Researcher: The target is a bacterial polymerase beta nucleotidyltransferase domain-containing protein.

Target sequence: MTRQNIKQIAERYKLALIGNNIPVNAIYLFGSYAKGSPRPGSDIDFCVVSNIFGKDDFKEMVIINQIAKRVAPEIEAFPIAEKELKNRSNPFIKEALRTGERLL

Starting minibinder: MLTKEEREREKEFYYSLLKKFVKRKKALMADDSDDPKIVRGRDSNKRGIKFAINELIELIDQE

This is the structural model for those sequences.
Amino acid sequence: MTRQNIKQIAERYKLALIGNNIPVNAIYLFGSYAKGSPRPGSDIDFCVVSNIFGKDDFKEMVIINQIAKRVAPEIEAFPIAEKELKNRSNPFIKEALRTGERLL
Amino acid sequence: MLTKEEREREKEFYYSLLKKFVKRKKALMADDSDDPKIVRGRDSNKRGIKFAINELIELIDQE
Repeated sequence: MTRQNIKQIAERYKLALIGNNIPVNAIYLFGSYAKGSPRPGSDIDFCVVSNIFGKDDFKEMVIINQIAKRVAPEIEAFPIAEKELKNRSNPFIKEALRTGERLL
Repeated sequence: MLTKEEREREKEFYYSLLKKFVKRKKALMADDSDDPKIVRGRDSNKRGIKFAINELIELIDQE
């Protein structure tokens, strides 16, 4: 799967999120595709940044992954509150930003 | 068919499992090891955990 294809998937996903009343500040690609080591069946790992996230991470995770399944089953998405991007003490955010790439 | 109260308790149980699997998935994603044996085991665990997460999301969203 090419980077151009992944960006097109991210654009479709952003539109689907907006259509479900979820504003999107950014989408970052991370994980195996961002590291350049994907295998057949690898997830497309997205961090979805929104100013409405941060209330209930697990309910937010459920909703954005339900929407993701309608776009592409390969998507695995993680919600991040916009203010949490600066939280470099969180190991998950630190690694996602270290290896990741902003697509939108 | 479950009552409304029973269904809500069932969902709470699924959310509690989902929380555990999501925490483990995030920990595996934060692991930056390049050792091929660790990478292979980690990738296998990630796939199994993704499957479990997706099944729990479907159970939560069911009818």

Modeller: All structures and outcomes here are computed predictions, not experimental measurements.

Researcher: What does K25Y do? Binder K25, in helix 1, forms salt bridges with target D43 and E76 and rests against F78.

Modeller: The modelled interface deteriorates, so the starting design remains the baseline. No reliable pose emerges. Tyrosine cannot form those salt bridges, which may contribute in this setting.

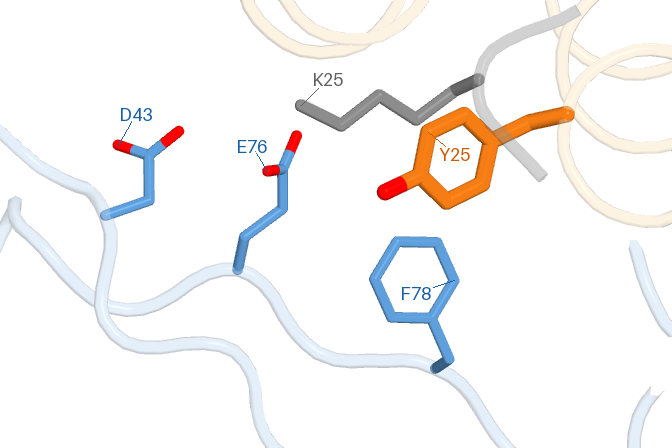
K25Y near target D43, E76 and F78, with the old side chain gray, the new one orange and target residues blue. Only one of the repeated predictions is pictured each time, with dashes for its possible hydrogen bonds; the description keeps to bonds found in a majority of the models.

Researcher: And A30H+D43Q? Binder A30 touches target P91, while the binder's own D43 pairs with target R39.

Modeller: The interface deteriorates, leaving the binder's placement uncertain. Histidine may crowd P91, and glutamine removes a charge, but their effects cannot be separated.

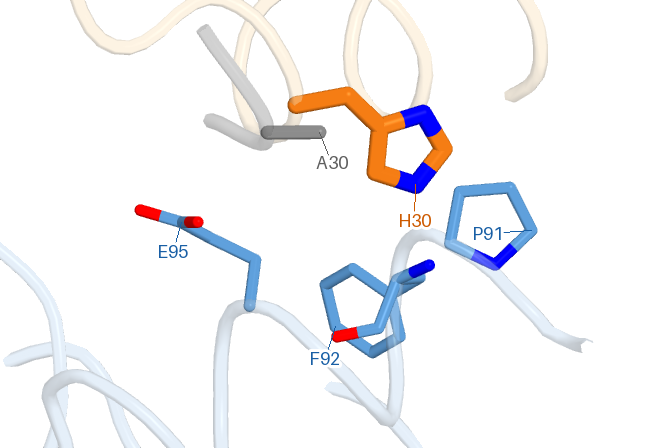
A30H near target P91, F92 and E95.

Researcher: What about K50L? This helix 2 lysine lies against target D43 and forms a salt bridge with it.

Modeller: The modelled interface worsens, with no dependable pose. A hydrocarbon side chain is probably a poor partner for that carboxylate.

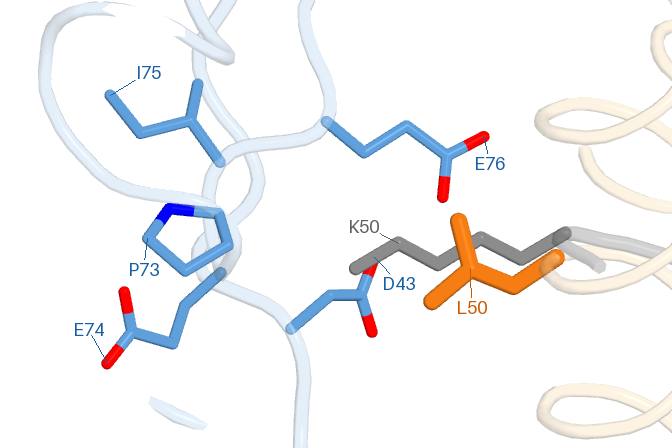
K50L near target D43, E74 and E76.

Researcher: In the binder's loop, D31 only grazes target K35. How does D31E fare?

Modeller: The interface holds about level, and the baseline stays. E31 still only brushes K35. Elsewhere, binder M29 gains target F78, binder D32 pairs with target R98, and binder R42 is no longer near the like-charged K35, all without a net benefit.

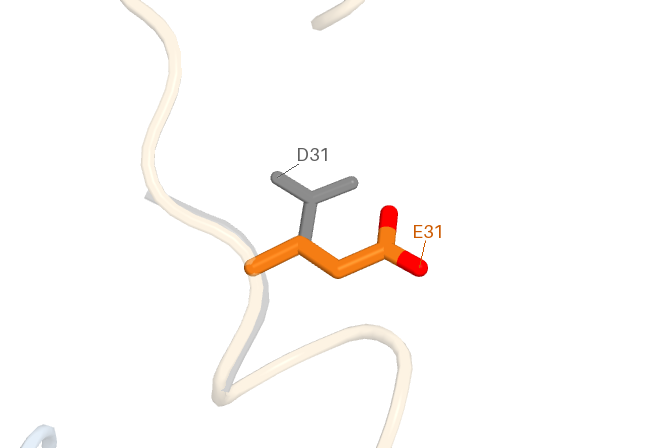
D31E, with no target residue close enough to draw.

Researcher: Binder K26, in helix 1, lies against target F78 and F92. What happens with K26Y?

Modeller: The modelled interface improves greatly, and this becomes the baseline. Y26 keeps only F92, and the pose shifts: binder L18 reaches target F58 and M61, and binder V22 adds M61. Binder M29 leaves target D45, binder A30 leaves target P91, and binder R42 parts from target K35. An aromatic ring probably suits this nonpolar patch better than a charged lysine, and the new packing along the helix may help too.

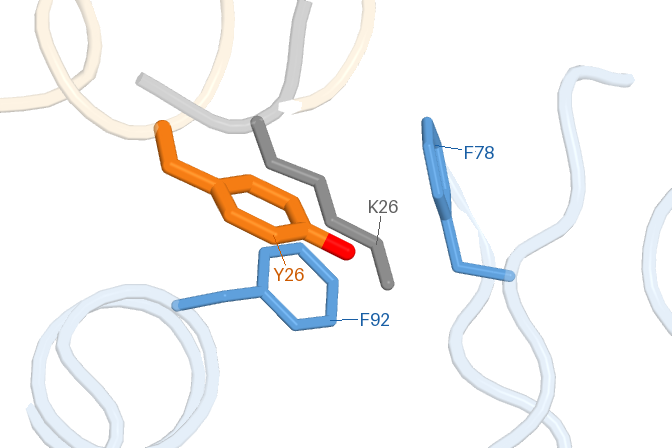
K26Y near target F78 and F92.

Researcher: On that baseline, what does I60L do? Binder I60, in helix 2, just skims target V62.

Modeller: The interface deteriorates sharply, and the binder cannot be placed reliably. So marginal a contact does not explain the loss.

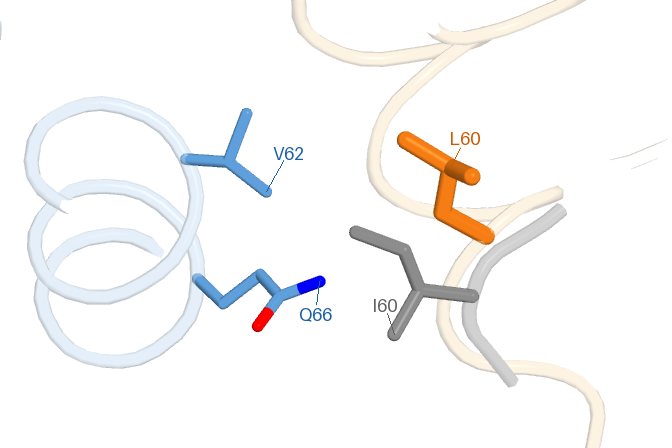
I60L near target V62 and Q66.

Researcher: What about K25Y with Y26 present? Binder K25 now just rests against target F78.

Modeller: There is a large deterioration, with no trustworthy pose. This lysine has no salt bridges to lose, so charge pairing cannot be the whole story at this position.

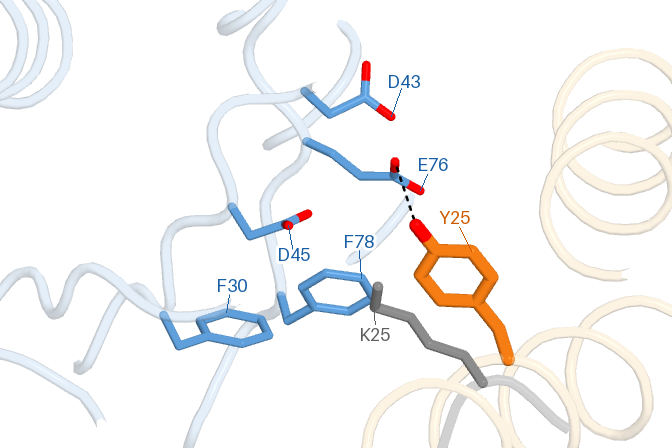
K25Y near target F30, D43, D45, E76 and F78.

Researcher: Binder I53, in helix 2, sits against target M61 and N65. How does I53L do?

Modeller: The modelled interface gets much worse, and no clear pose emerges. Leucine has the same size but branches differently, which suggests that shape matters in this baseline.

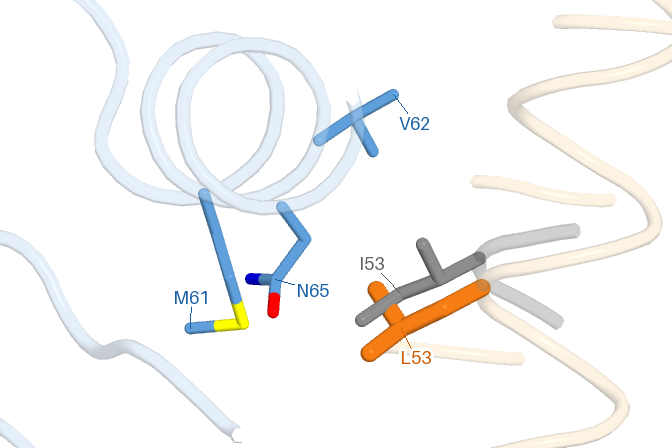
I53L laid onto the baseline pose, near target M61, V62 and N65.

Researcher: And V22S, where the helix 1 valine nestles against target F58 and M61?

Modeller: The interface deteriorates badly. With no reliable pose, the likely explanation is that a small, polar serine cannot replace valine's hydrophobic packing.

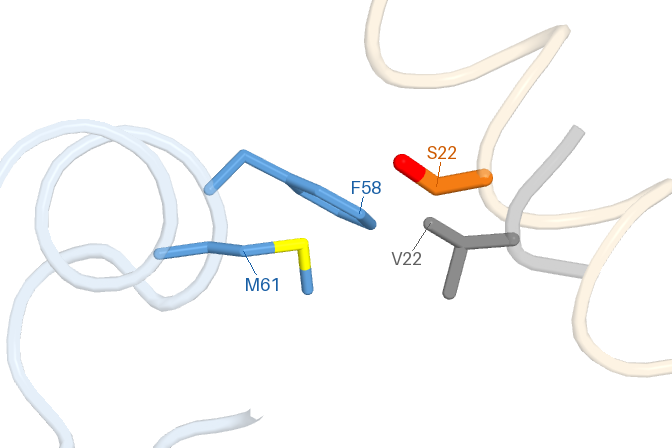
V22S laid onto the baseline pose, near target F58 and M61.

Researcher: What does I53H do to the binder's contact with target M61 and N65?

Modeller: It brings a steep deterioration and an uncertain placement. A flat, polar ring may fit poorly where an aliphatic side chain meets the methionine.

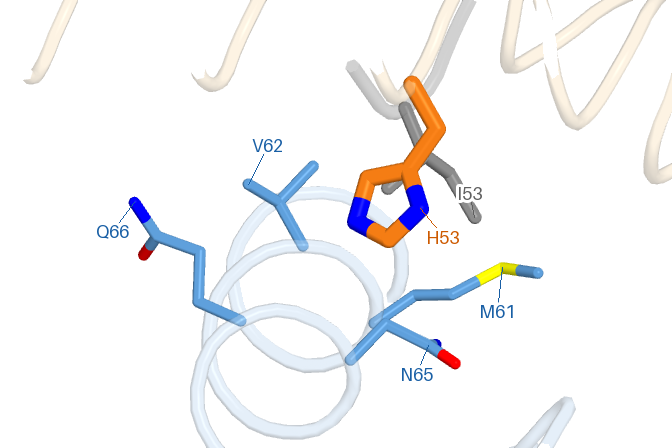
I53H near target M61, V62, N65 and Q66.

Researcher: How about I53L+D61E? Binder I53 touches target M61 and N65, and binder D61, further along helix 2, hydrogen bonds to target Q66.

Modeller: The modelled interface falls far below the baseline, without a dependable pose. Since I53L alone does likewise, this shows only that the longer acid does not rescue it.

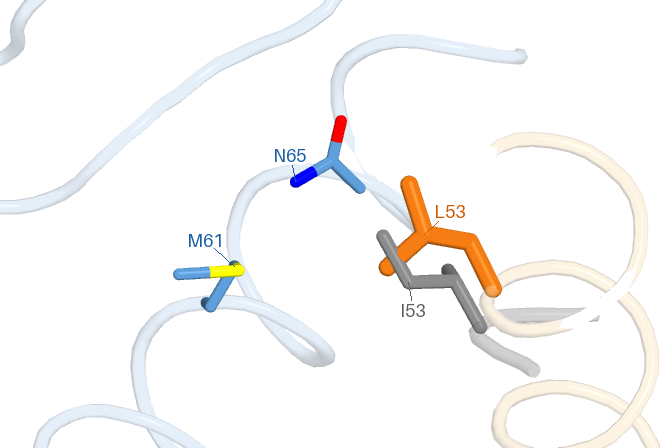
I53L from this variant laid onto the baseline pose, near target M61 and N65.

Researcher: And L17I+D61E? Binder L17, in helix 1, has no consistent target contact, while D61 has its bond to target Q66.

Modeller: The interface deteriorates greatly, and the pose is unresolved. Glutamate might misalign the hydrogen bond, or the beta-branched isoleucine might weaken the helix, but neither change is isolated.

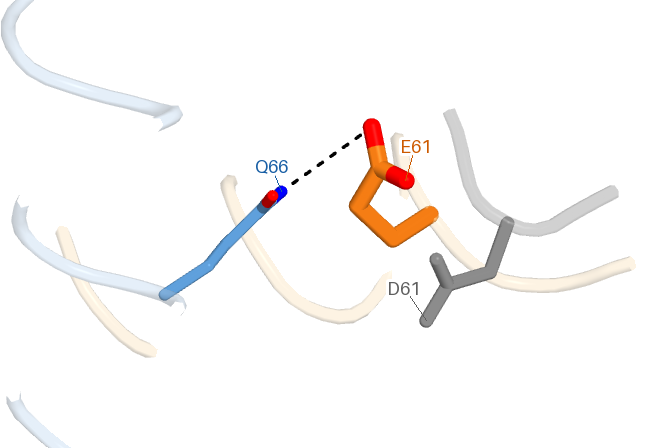
D61E near target Q66.

Researcher: What comes of S16K+K25Y, both in helix 1? S16 makes no lasting contact with the target, and K25 touches target F78.

Modeller: The deterioration is severe, with no credible pose. It resembles K25Y alone, so S16K offers no evident compensation.

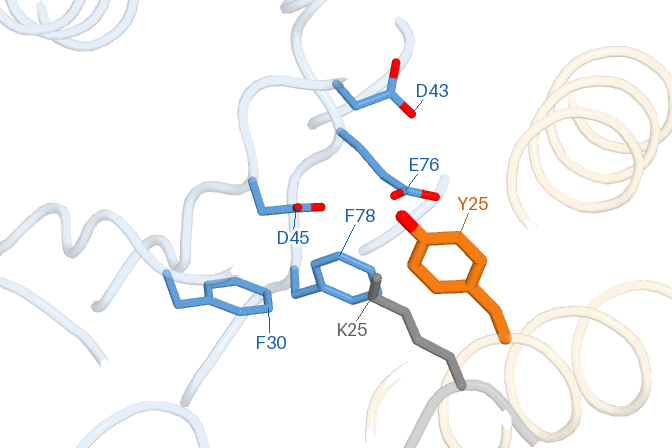
K25Y laid onto the baseline pose, near target D43, D45, E76 and F78.

Researcher: What about M29W+I60Y? Binder M29, in helix 1, meets target F92 and E95, and binder I60 grazes target V62.

Modeller: The modelled interface deteriorates. W29 keeps E95 and reaches target F30 and G31 but loses F92, while Y60 settles against V62. A rigid indole may fit less well than flexible methionine, though either change could be responsible.

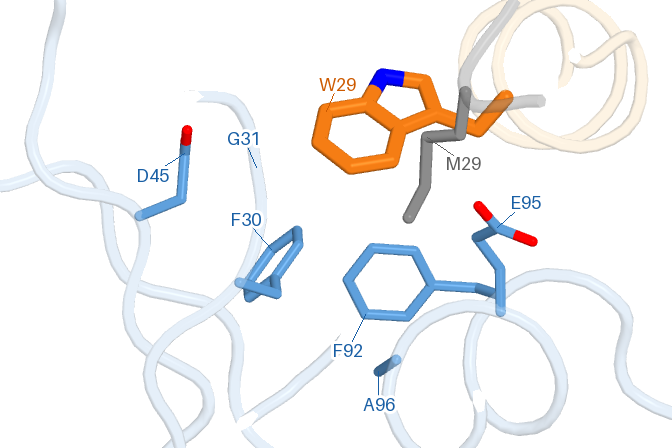
M29W near target F30, G31, F92 and E95.

Researcher: And K25Y+I53L? Binder K25 touches target F78, and binder I53 touches target M61 and N65.

Modeller: The modelled interface improves greatly, and both changes join K26Y in the baseline. Y25 lies against target F78 and F92, and L53 adds target V62 to M61 and N65. Binder Y26 gains F78, binder K46 forms a salt bridge with target D43, and binder I57 reaches target K69.

Each change alone is very damaging on the same baseline, so the gain belongs to the pair. As they sit on different helices, they may together allow a seating that neither supports alone.

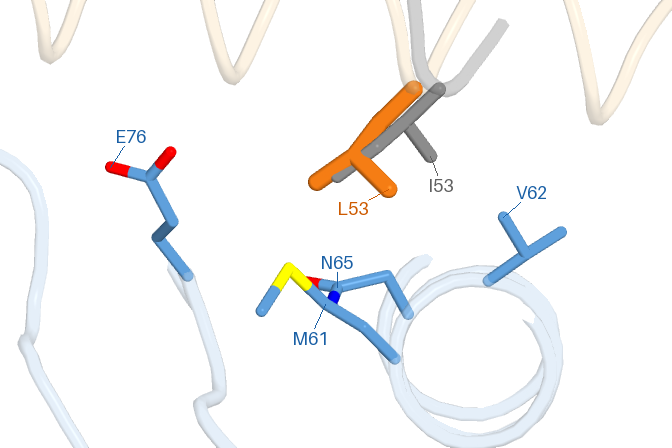
I53L near target M61, V62, N65 and E76.

Researcher: From there, what does L18V do? Binder L18, in helix 1, leans on target F58.

Modeller: The interface deteriorates sharply, leaving no reliable pose. Valine is shorter and less favorable in a helix, so it may fail to cover the ring.

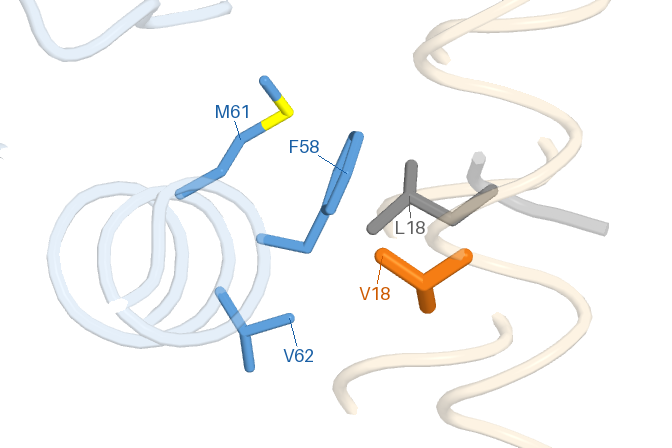
L18V laid onto the baseline pose, near target F58, M61 and V62.

Researcher: How about I60V? Binder I60 now lightly brushes target V62 and Q66.

Modeller: The modelled interface is essentially unchanged, and the baseline keeps I60. Valine skims the same residues, so the missing methyl group seems to matter little.

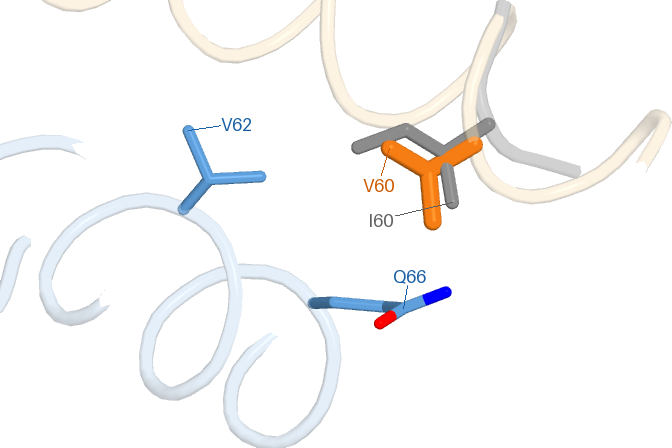
I60V near target V62 and Q66.

Researcher: And A30W? In this baseline, binder A30, at the end of helix 1, touches target P91.

Modeller: A large deterioration follows. W30 still meets P91, but binder L53 loses target N65. The bulky ring may nudge the whole binder, disturbing the other helix.

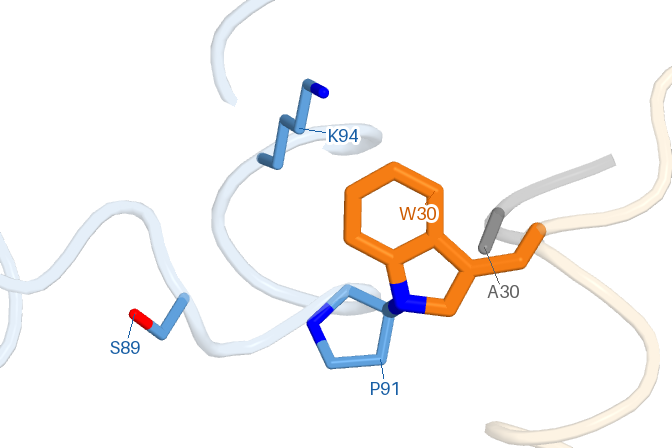
A30W near target S89, P91 and K94.

Researcher: Which design is best overall?

Modeller: The one carrying K25Y+K26Y+I53L, whose interface is confidently modelled and greatly improved over the start.

Final sequence: MLTKEEREREKEFYYSLLKKFVKRYYALMADDSDDPKIVRGRDSNKRGIKFALNELIELIDQE

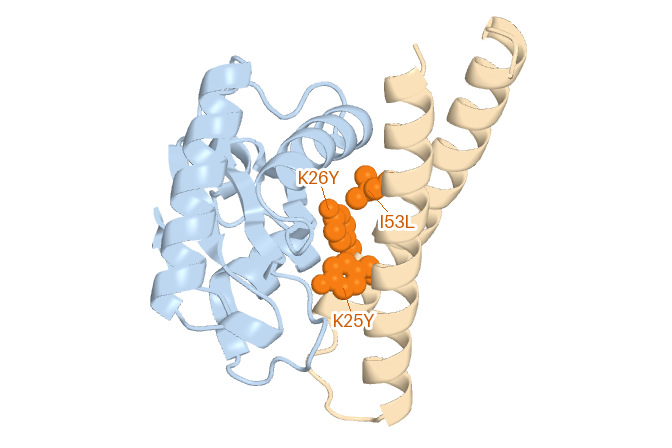
The final complex, with the target pale blue, the binder pale orange and the changed side chains as orange spheres.

Researcher: What does this target want from a binder?

Modeller: The predictions favor covering two nonpolar patches. At target F78 and F92, they favor binder tyrosines at 25 and 26, with M29 alongside and a small A30 against target P91. At target F58, M61 and V62, they favor the binder's aliphatic L18, V22 and L53, with Y15 and L56 also in contact. Y25 and L53 are favored together, but not singly.

Polar partners border these patches in the model. Binder K46 pairs with target D43, D45 and E76, and binder K50 with target D43. Binder D32 pairs with target R98, while binder N54 and D61 hydrogen bond to target K69 and Q66, respectively.

The predictions argue against shortening binder L18, putting serine at 22 or histidine at 53, swapping K50 for leucine, or placing tryptophan at 30. Position 60 tolerates valine in the final design but fares badly with leucine on an earlier baseline, so even conservative changes are best judged alongside the rest of the sequence.